# Editing a nanobody against sucrose-6-phosphate hydrolase

The starting design was a 117-residue nanobody, modelled with all three CDR loops and part of its framework against sucrose-6-phosphate hydrolase from Hydrogenibacillus schlegelii.

Target sequence: MAVTRGDRLEIDLTFDVARSTAHRFGIDVRASSNRRERTRLLYDRRARRFRFDRSRSGIVGGVREVSLSAERLRLHLFIDRSSVELFVNDGERSFTARVYPDPGSDGVLIFAEGGAVVVESMRVWRLKNIWAGMLH

Starting nanobody: QVQLVESGGGLVQAGDSLRLSCAASGRTSSIYHMGWFRQAPGKERERVASIRVGSQITDYADSVKGRFTISRDNAKRTLYLQMNTLKPEDTAVYYCAAIDFNRKGYWGQGTQVTVSS

Backbone model:
């Protein structure tokens, strides 16, 4: 499901894992219109593993994977063109990587496999103005 | 909750260097952004430098570029500001600041930096 577009975003996305039925689900960022290029953030619920997948993020990139068991999955992303910063579950896990997609690859999509995913909340901001609320 | 405590301020002469430190305590794993701000007498508080905790990408006010360096020791969860070639116009109270995973902001109590001619 396409959500928005942008290459300089802050995304705060929470899945209700306990109420979801999908086996695998997550979010693609920096996605091309045909979705062949993307940076994929995936939770495999049966395996209880989280994957940060850069295998289709431009220049050859890798996949990083960690064990993660949770009833809520909060993905907090800071996307700044070629940089992706991810904090999982309030900072229990973090990932920072460079990605090299085509400049036009700015799609943001939620996906689910083998069932439905419950999105508890999702908020998206342009990456600027993080400090504005602290001044005045 | 997060508490921030600055140290390293003082009285120095123009051209000198100082290094400020900010010790963070409490729920520090939830801090995503940190920065240094300053407030001179009669002026509004302004951002001096900031750093993204994850990527270590930094940003600086134009008035300090090339003279000041922000850094963070992730293991110690300590923020630093290396201030070189200090000028009288750098005189201010310097504040450590942080933004957590819910966009909530925190301030330290400040440390005075005074640069004399």
């Amino acid at each position: 499901m396409a959500v928005t577009r942008g290459d300089r975003l802050e995304i705060d996305l929470t899945f209700d894992v306990a109420r979801s039925t999908a086996h695998r689900f997550g979010i693609d960022v920096r996605a091309s219109s045909n979705r062949r290029e993307r940076t994929r953030l995936l939770y495999d619920r049966r395996a209880r593993r989280f994957r940060f997948d850069r295998s289709r993020s431009g220049i050859v990139g890798g996949v990083r994977e960690v064990s993660l068991s949770a009833e809520r999955l909060r993905l907090h992303l800071f996307i700044d063109r070629s940089s992706v910063e991810l904090f999982v579950n309030d900072g229990e896990r973090s990932f920072t990587a460079r990605v090299y997609p085509d400049p036009g690859s700015d799609g943001v999509l939620i996906f689910a496999e083998g069932g439905a995913v419950v999105v508890e909340s999702m908020r998206v901001w342009r990456l600027k103005n993080i400090w504005a609320g602290m001044l005045h | 909750q997060v508490q921030l405590v600055e140290s390293g301020g003082g009285l120095v002469q123009a051209g000198d260097s100082l290094r400020l430190s900010c010790a963070a305590s409490g729920r520090t794993s939830s801090i995503y952004h940190m920065g240094w701000f300053r407030q001179a007498p009669g002026k509004e508080r302004e951002r001096v430098a900031s750093i993204r905790v994850g990527s270590q990408i930094t940003d600086y006010a134009d008035s300090v570029k090339g003279r000041f360096t922000i850094s963070r020791d992730n293991a110690k969860r300590t923020l630093y500001l290396q201030m070189n070639t200090l000028k009288p116009e750098d005189t201010a109270v310097y504040y450590c600041a942080a933004i957590d995973f819910n966009r909530k902001g925190y301030w330290g109590q400040g440390t005075q930096v005074t640069v004399s001619s």

Numbering runs sequentially along each chain, not by an antibody scheme. The nanobody's CDRs lay across target strands carrying Arg74, His76, Phe78, Glu85 and Phe87. Its framework, helped by the CDRs, gathered around a greasy target loop containing Ile130, Trp131, Met134 and Leu135.

All structures and binding effects here were computed, not measured. Each variant was compared with the reference, the best design up to that point.

## I57D and N102R

The binder's Ile57, in CDR2, grazed the target's Ser83, while Asn102, in CDR3, hydrogen-bonded to the target's Arg74. With I57D and N102R together, the predicted advantage went heavily to the reference. No reliable pose emerged. An arginine beside Arg74 could be repelled, but the contacts could not confirm that.

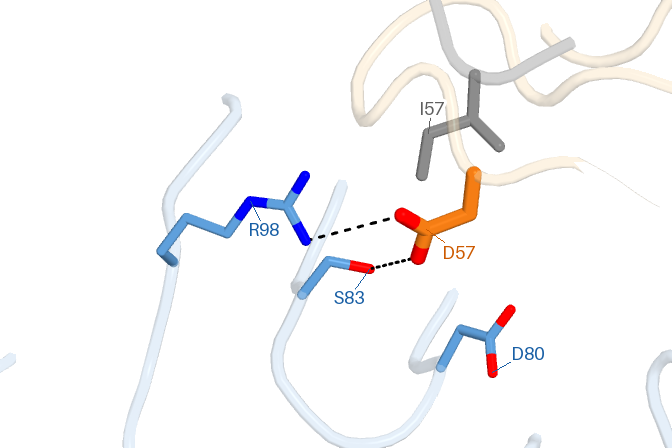
I57D near target Asp80, Ser83 and Arg98, with the old side chain gray, the new one orange and target residues blue. Throughout, dashed lines are the polar contacts of just the one model drawn; a bond that most other predictions lack is treated as absent in the text.

## I57R

I57R alone replaced that light touch on the target's Ser83. The binder was predicted to grip more loosely than the reference. Arg57 gained a salt bridge and a backbone hydrogen bond with the target's Asp80, but the binder's Phe101 and Asn102 lost hydrogen bonds to target His76 and Arg74. Those losses may have outweighed the gain.

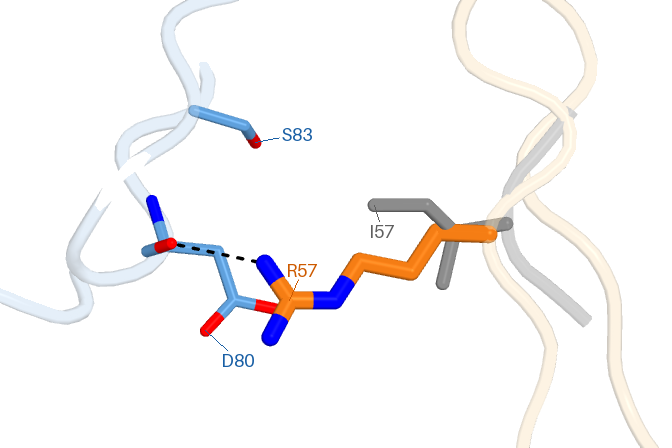
I57R with target Asp80 and Ser83.

## I57D

I57D put the opposite charge at the same position, by the target's Ser83. It rendered the binder less potent in the prediction. Asp57 hydrogen-bonded to Ser83, but the binder's Arg52 stopped packing on target Asp80 and Glu85, and Phe101 again lost its bond to His76. Either charge here seemed to unsettle contacts elsewhere.

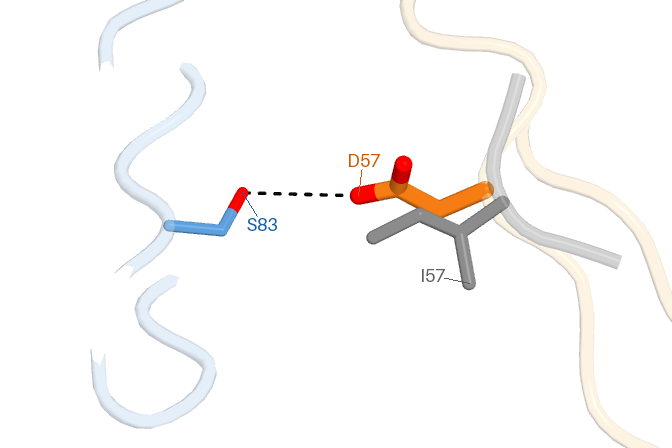
I57D with target Ser83.

## R103V

The binder's Arg103 formed a salt bridge with the target's Glu10 and packed on Trp125. With R103V, the design ranked below the reference in predicted binding. Valine only brushed target Glu10 and Ile130, and neighboring CDR3 residues lost their hydrogen bonds to Arg74. It probably lacked both the reach and the charge for this spot.

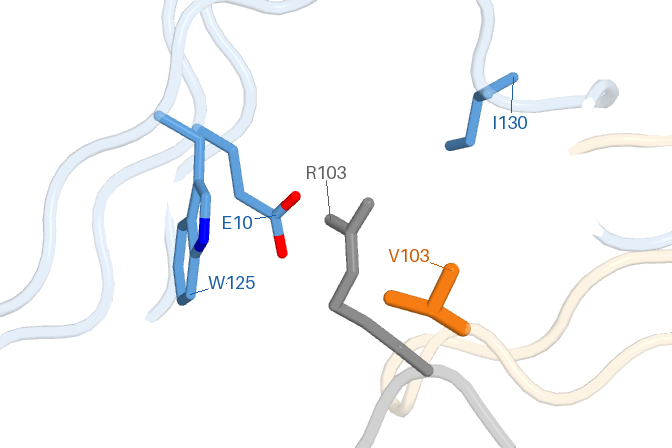
R103V with target Glu10, Trp125 and Ile130.

## S50N

The binder's Ser50 rested against the target's Trp131. The S50N variant seemed, by computation, to bind less strongly than the reference. Asparagine still packed on Trp131, but the binder's Arg52 and Ser55 no longer packed on target Glu85. The larger side chain may have nudged CDR2 aside.

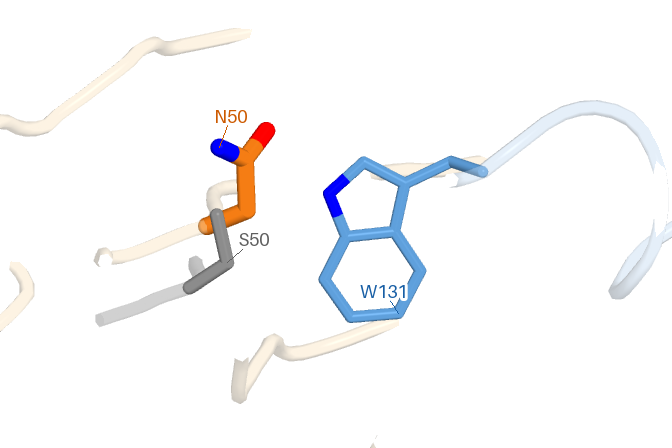
S50N with target Trp131.

## G54L and I99R

The binder's Gly54 made a backbone hydrogen bond to the target's Thr96, and Ile99 packed on target Ile130, Trp131 and Met134. For G54L with I99R, the predicted advantage went to the variant, which became the reference.

Leu54 traded the hydrogen bond for packing on target Glu85, Phe87, Ser94 and Thr96, plausibly covering surface that glycine left bare. Arg99 still lay against Trp131 and Met134 and bonded to Ile130's backbone. Neither edit was tested alone, so the credit could not be divided.

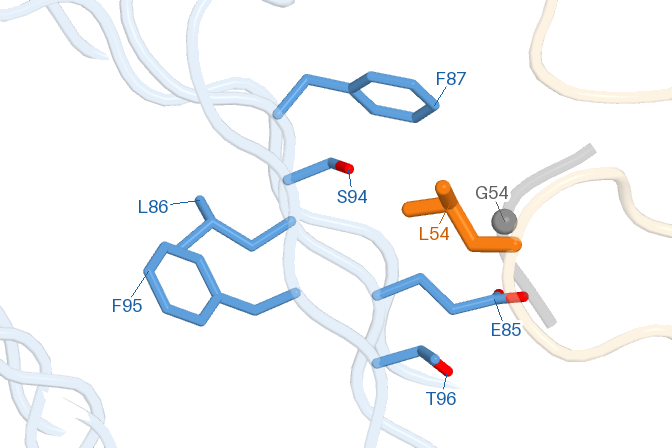
G54L with target Glu85, Phe87, Ser94 and Thr96.

## S55T

The binder's Ser55 packed on the target's Glu85 and hydrogen-bonded to it through both backbone and side chain. Once S55T was made, the modelled grip was far looser than the reference's. Threonine kept all those contacts, although the binder's Tyr32 lost a hydrogen bond to Glu85. The extra methyl may have crowded the site, but the contacts did not explain so large a drop.

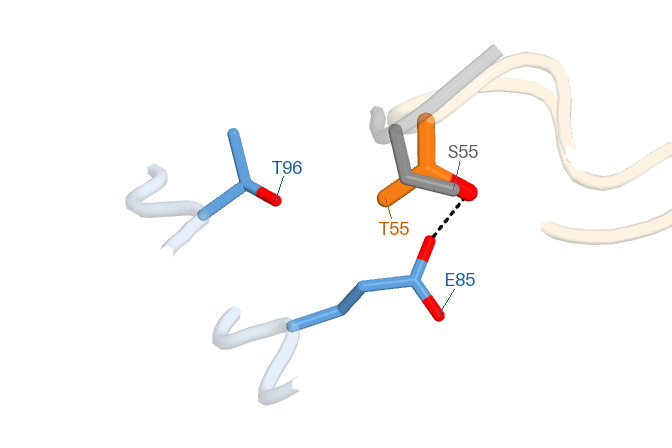
S55T with target Glu85 and Thr96.

## F101I

The binder's Phe101 packed on the target's His76, Phe78, Phe87 and Asp90. F101I rendered the binder more potent in the prediction and was carried forward. Isoleucine kept those partners, added packing on target Arg74, and made backbone hydrogen bonds to Arg74 and His76. The binder's Ser29 also reached target Asp90 and Gly91, though Arg52 let go of Asp80. A smaller hydrophobic group probably let CDR3 settle closer to the strand.

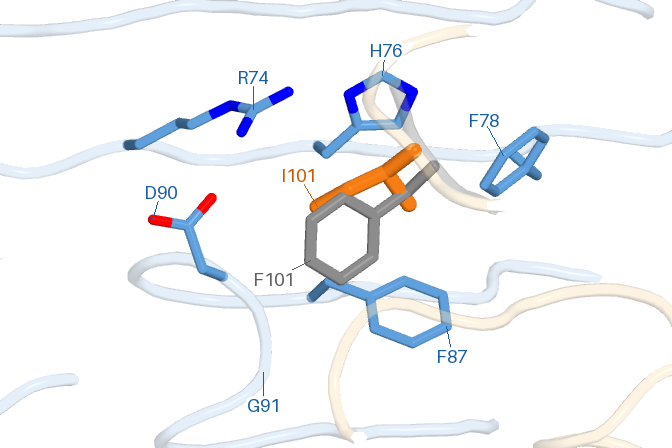
F101I with target Arg74, His76, Phe78, Phe87 and Asp90.

## S55D and R103P

The binder's Ser55 bonded to the target's Glu85, and Arg103 paired with target Glu10. With S55D and R103P, the design ranked far below the reference in predicted binding. Asp55 put a negative charge beside Glu85, and Pro103 made no lasting contact. Either change could have been costly.

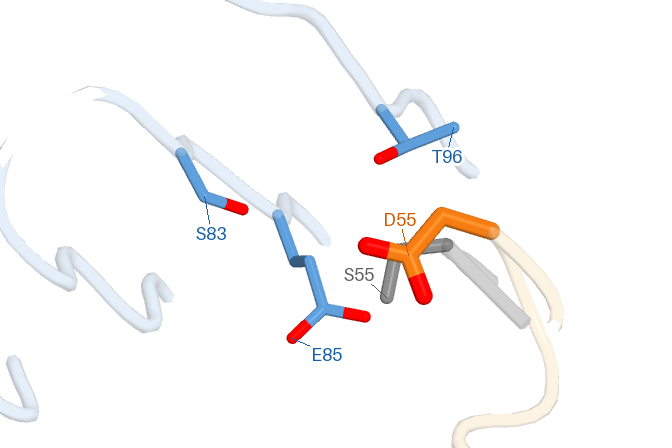
S55D with target Ser83, Glu85 and Thr96.

## Y32V

The binder's Tyr32, in CDR1, packed on the target's Phe78, Phe87 and Ile130. The Y32V variant was predicted to bind far less strongly than the reference. Valine touched both phenylalanines but missed Ile130, and the binder's Ser29 lost its hold on target Asp90 and Gly91. The broad ring was probably needed to span strands and loop.

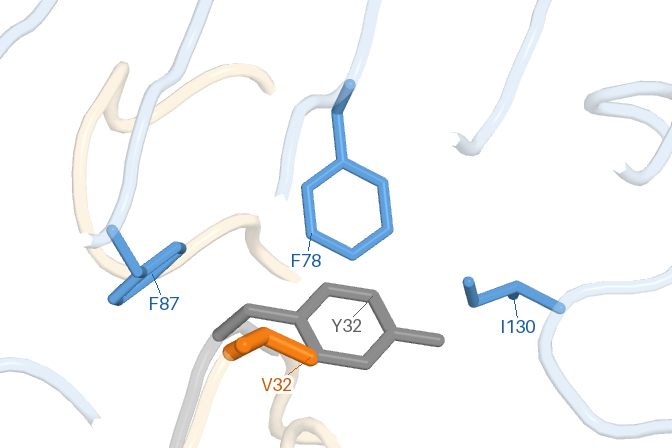
Y32V with target Phe78, Phe87 and Ile130.

## R52G and N102D

The binder's Arg52 now formed a salt bridge with the target's Glu85, and Asn102 still bonded to target Arg74. Against R52G with N102D, the reference held a large predicted advantage. The variant had no dependable pose, leaving the cause open. Glycine could not have kept the salt bridge, and any attraction between Asp102 and Arg74 evidently did not rescue the design.

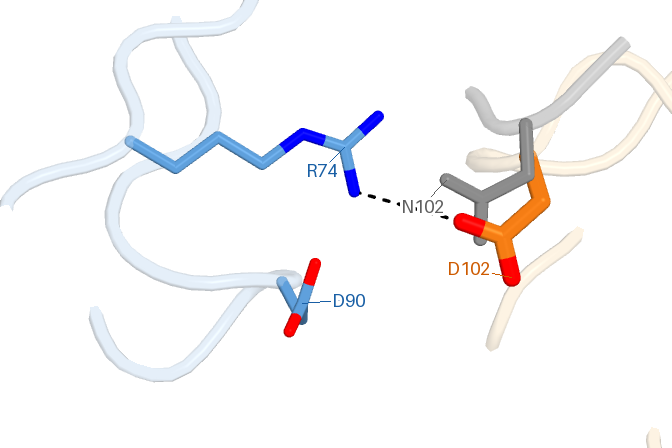
N102D with target Arg74 and Asp90.

## H33A

The binder's His33 packed on the target's Ile130 and Trp131. Once H33A was made, the binder was predicted to grip more tightly, and it became the reference. Alanine touched only Ile130, but the binder's Arg47 now packed on Trp131, Ser50 hydrogen-bonded to it, and Arg52 reached target Phe78. Removing the ring apparently gave the tryptophan room to sit better.

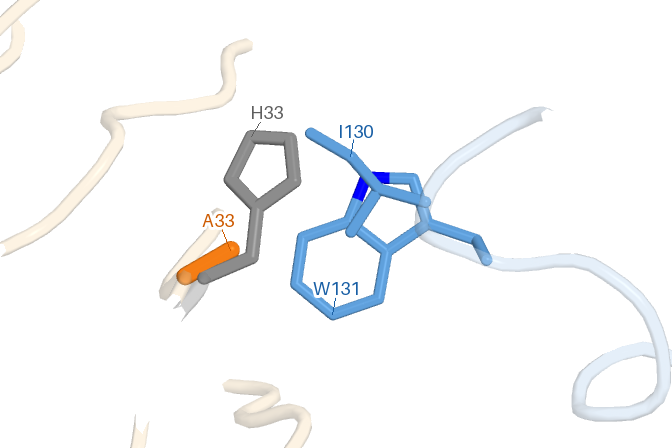
H33A with target Ile130 and Trp131.

## L54F

The binder's Leu54 lay on the target's Glu85, Phe87, Ser94 and Thr96. L54F rendered the binder far less potent in the prediction. Phenylalanine retained only Phe87 and Ser94, and the binder's Ser29 and Ala33 lost contacts too. The rigid ring likely fitted this patch poorly and shifted the nanobody.

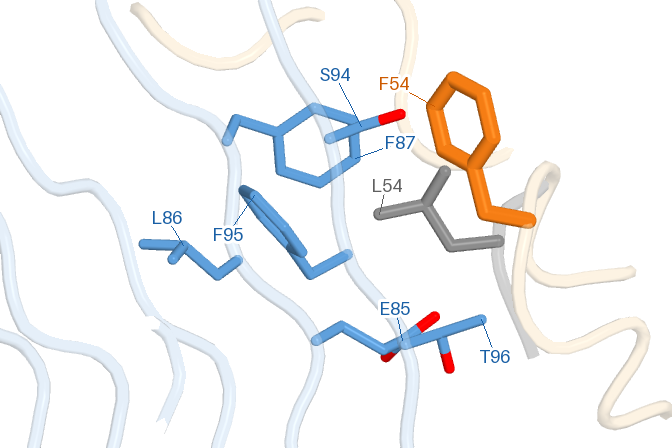
L54F with target Glu85, Phe87, Ser94 and Thr96.

## S29A

The binder's Ser29 hydrogen-bonded to the backbone of the target's Asp90 and packed on Gly91. With S29A, the design ranked alongside the reference in predicted binding, and the edit was not kept. Alanine preserved the packing without the hydrogen bond, suggesting that the bond contributed little.

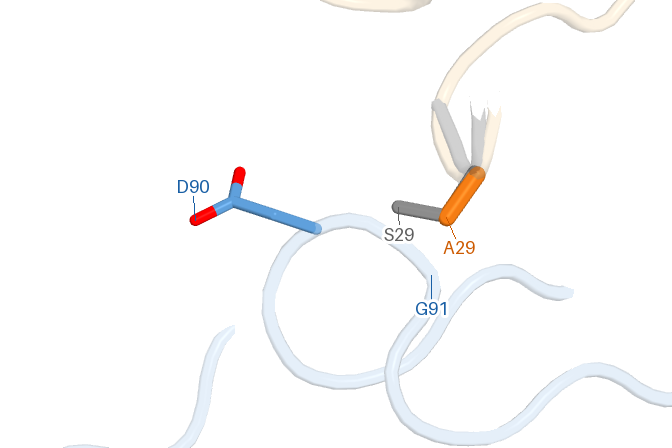
S29A with target Asp90 and Gly91.

## S30L and A33I

The binder's Ser30 skimmed the target's Phe87 and Asp90, while Ala33 touched target Ile130. The variant with S30L and A33I was computed to bind far less strongly than the reference. Leu30 packed on Asp90 and Ile33 added Trp131, but the binder's Arg47 lost Trp131 and Ser29 lost its contacts. Renewed crowding at position 33 would fit the H33A result, though Leu30 could also have been responsible.

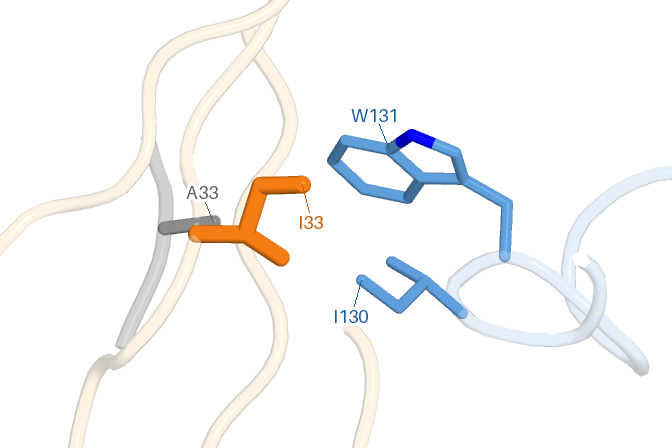
A33I with target Ile130 and Trp131.

## S50G and L54F

The binder's Ser50 packed on and bonded to the target's Trp131, and Leu54 covered the patch by target Phe87. For S50G with L54F, the predicted advantage lay heavily with the reference. Gly50 scarcely reached Trp131, and Phe54 again missed target Glu85. L54F had already caused a large drop alone, so glycine's share was unclear.

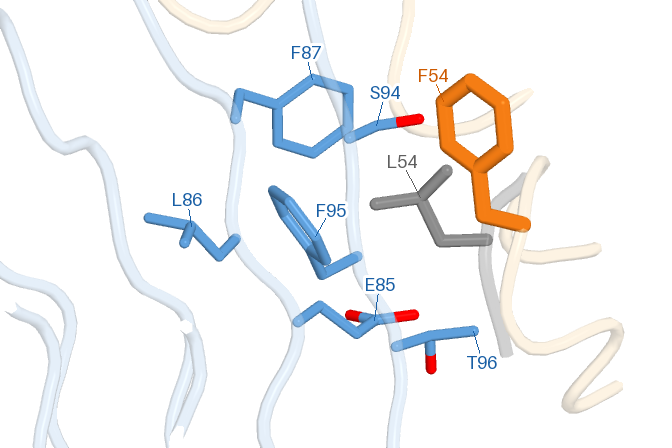
L54F with target Glu85, Phe87, Ser94 and Thr96.

## S29T

S29T altered the binder serine that touched the target's Asp90 and Gly91. The modelled grip was about as tight as the reference's, so serine stayed. Threonine kept both the hydrogen bond and the packing, consistent with a position tolerant of small side chains.

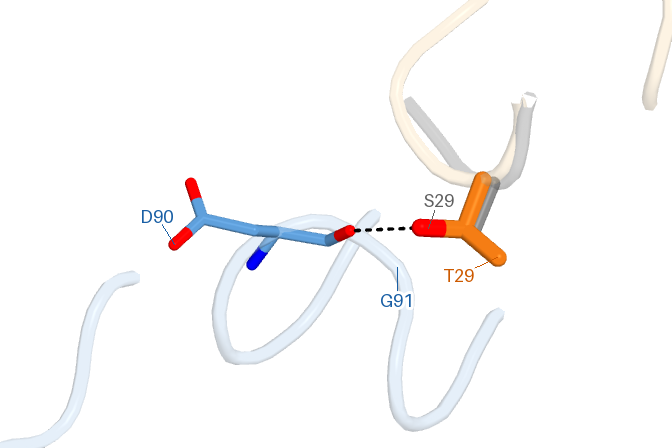
S29T with target Asp90 and Gly91.

## What this target wants

The best design carried H33A, G54L, I99R and F101I. It had a confidently modelled interface and was predicted to bind far better than the start.

Final nanobody: QVQLVESGGGLVQAGDSLRLSCAASGRTSSIYAMGWFRQAPGKERERVASIRVLSQITDYADSVKGRFTISRDNAKRTLYLQMNTLKPEDTAVYYCAARDINRKGYWGQGTQVTVSS

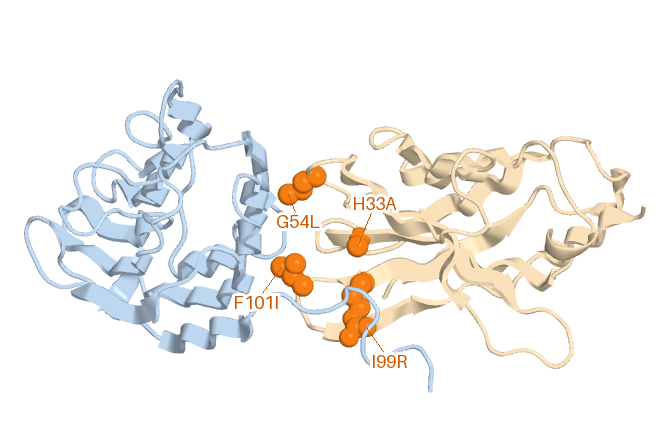
The final complex, with the target pale blue, the binder pale orange and side chains that differ from the start as orange spheres.

On the target's strands around Phe78 and Phe87, the predictions favored well-fitted hydrophobic groups from the binder: tyrosine over valine at 32, isoleucine over phenylalanine at 101, and leucine over phenylalanine at 54. Around the target's Trp131, they favored leaving room, with alanine at binder position 33 and serine at 50. The binder's Arg99, adopted together with Leu54, lay along this loop, while its unedited Phe37 and Trp107 covered target Leu135.

Among polar contacts, the predictions favored keeping the binder's Ser55 against target Glu85 and Arg103 against target Glu10. The binder's Arg52 and Asn102, which met target Glu85 and Arg74, were changed only in paired edits, so their individual importance remained uncertain. Position 29 accepted serine, alanine or threonine.

The predictions argued against either charge at binder position 57, threonine at 55 and extra bulk beside the target's Trp131, and probably against an acid next to its Glu85. A new contact was often not worth the ones it displaced.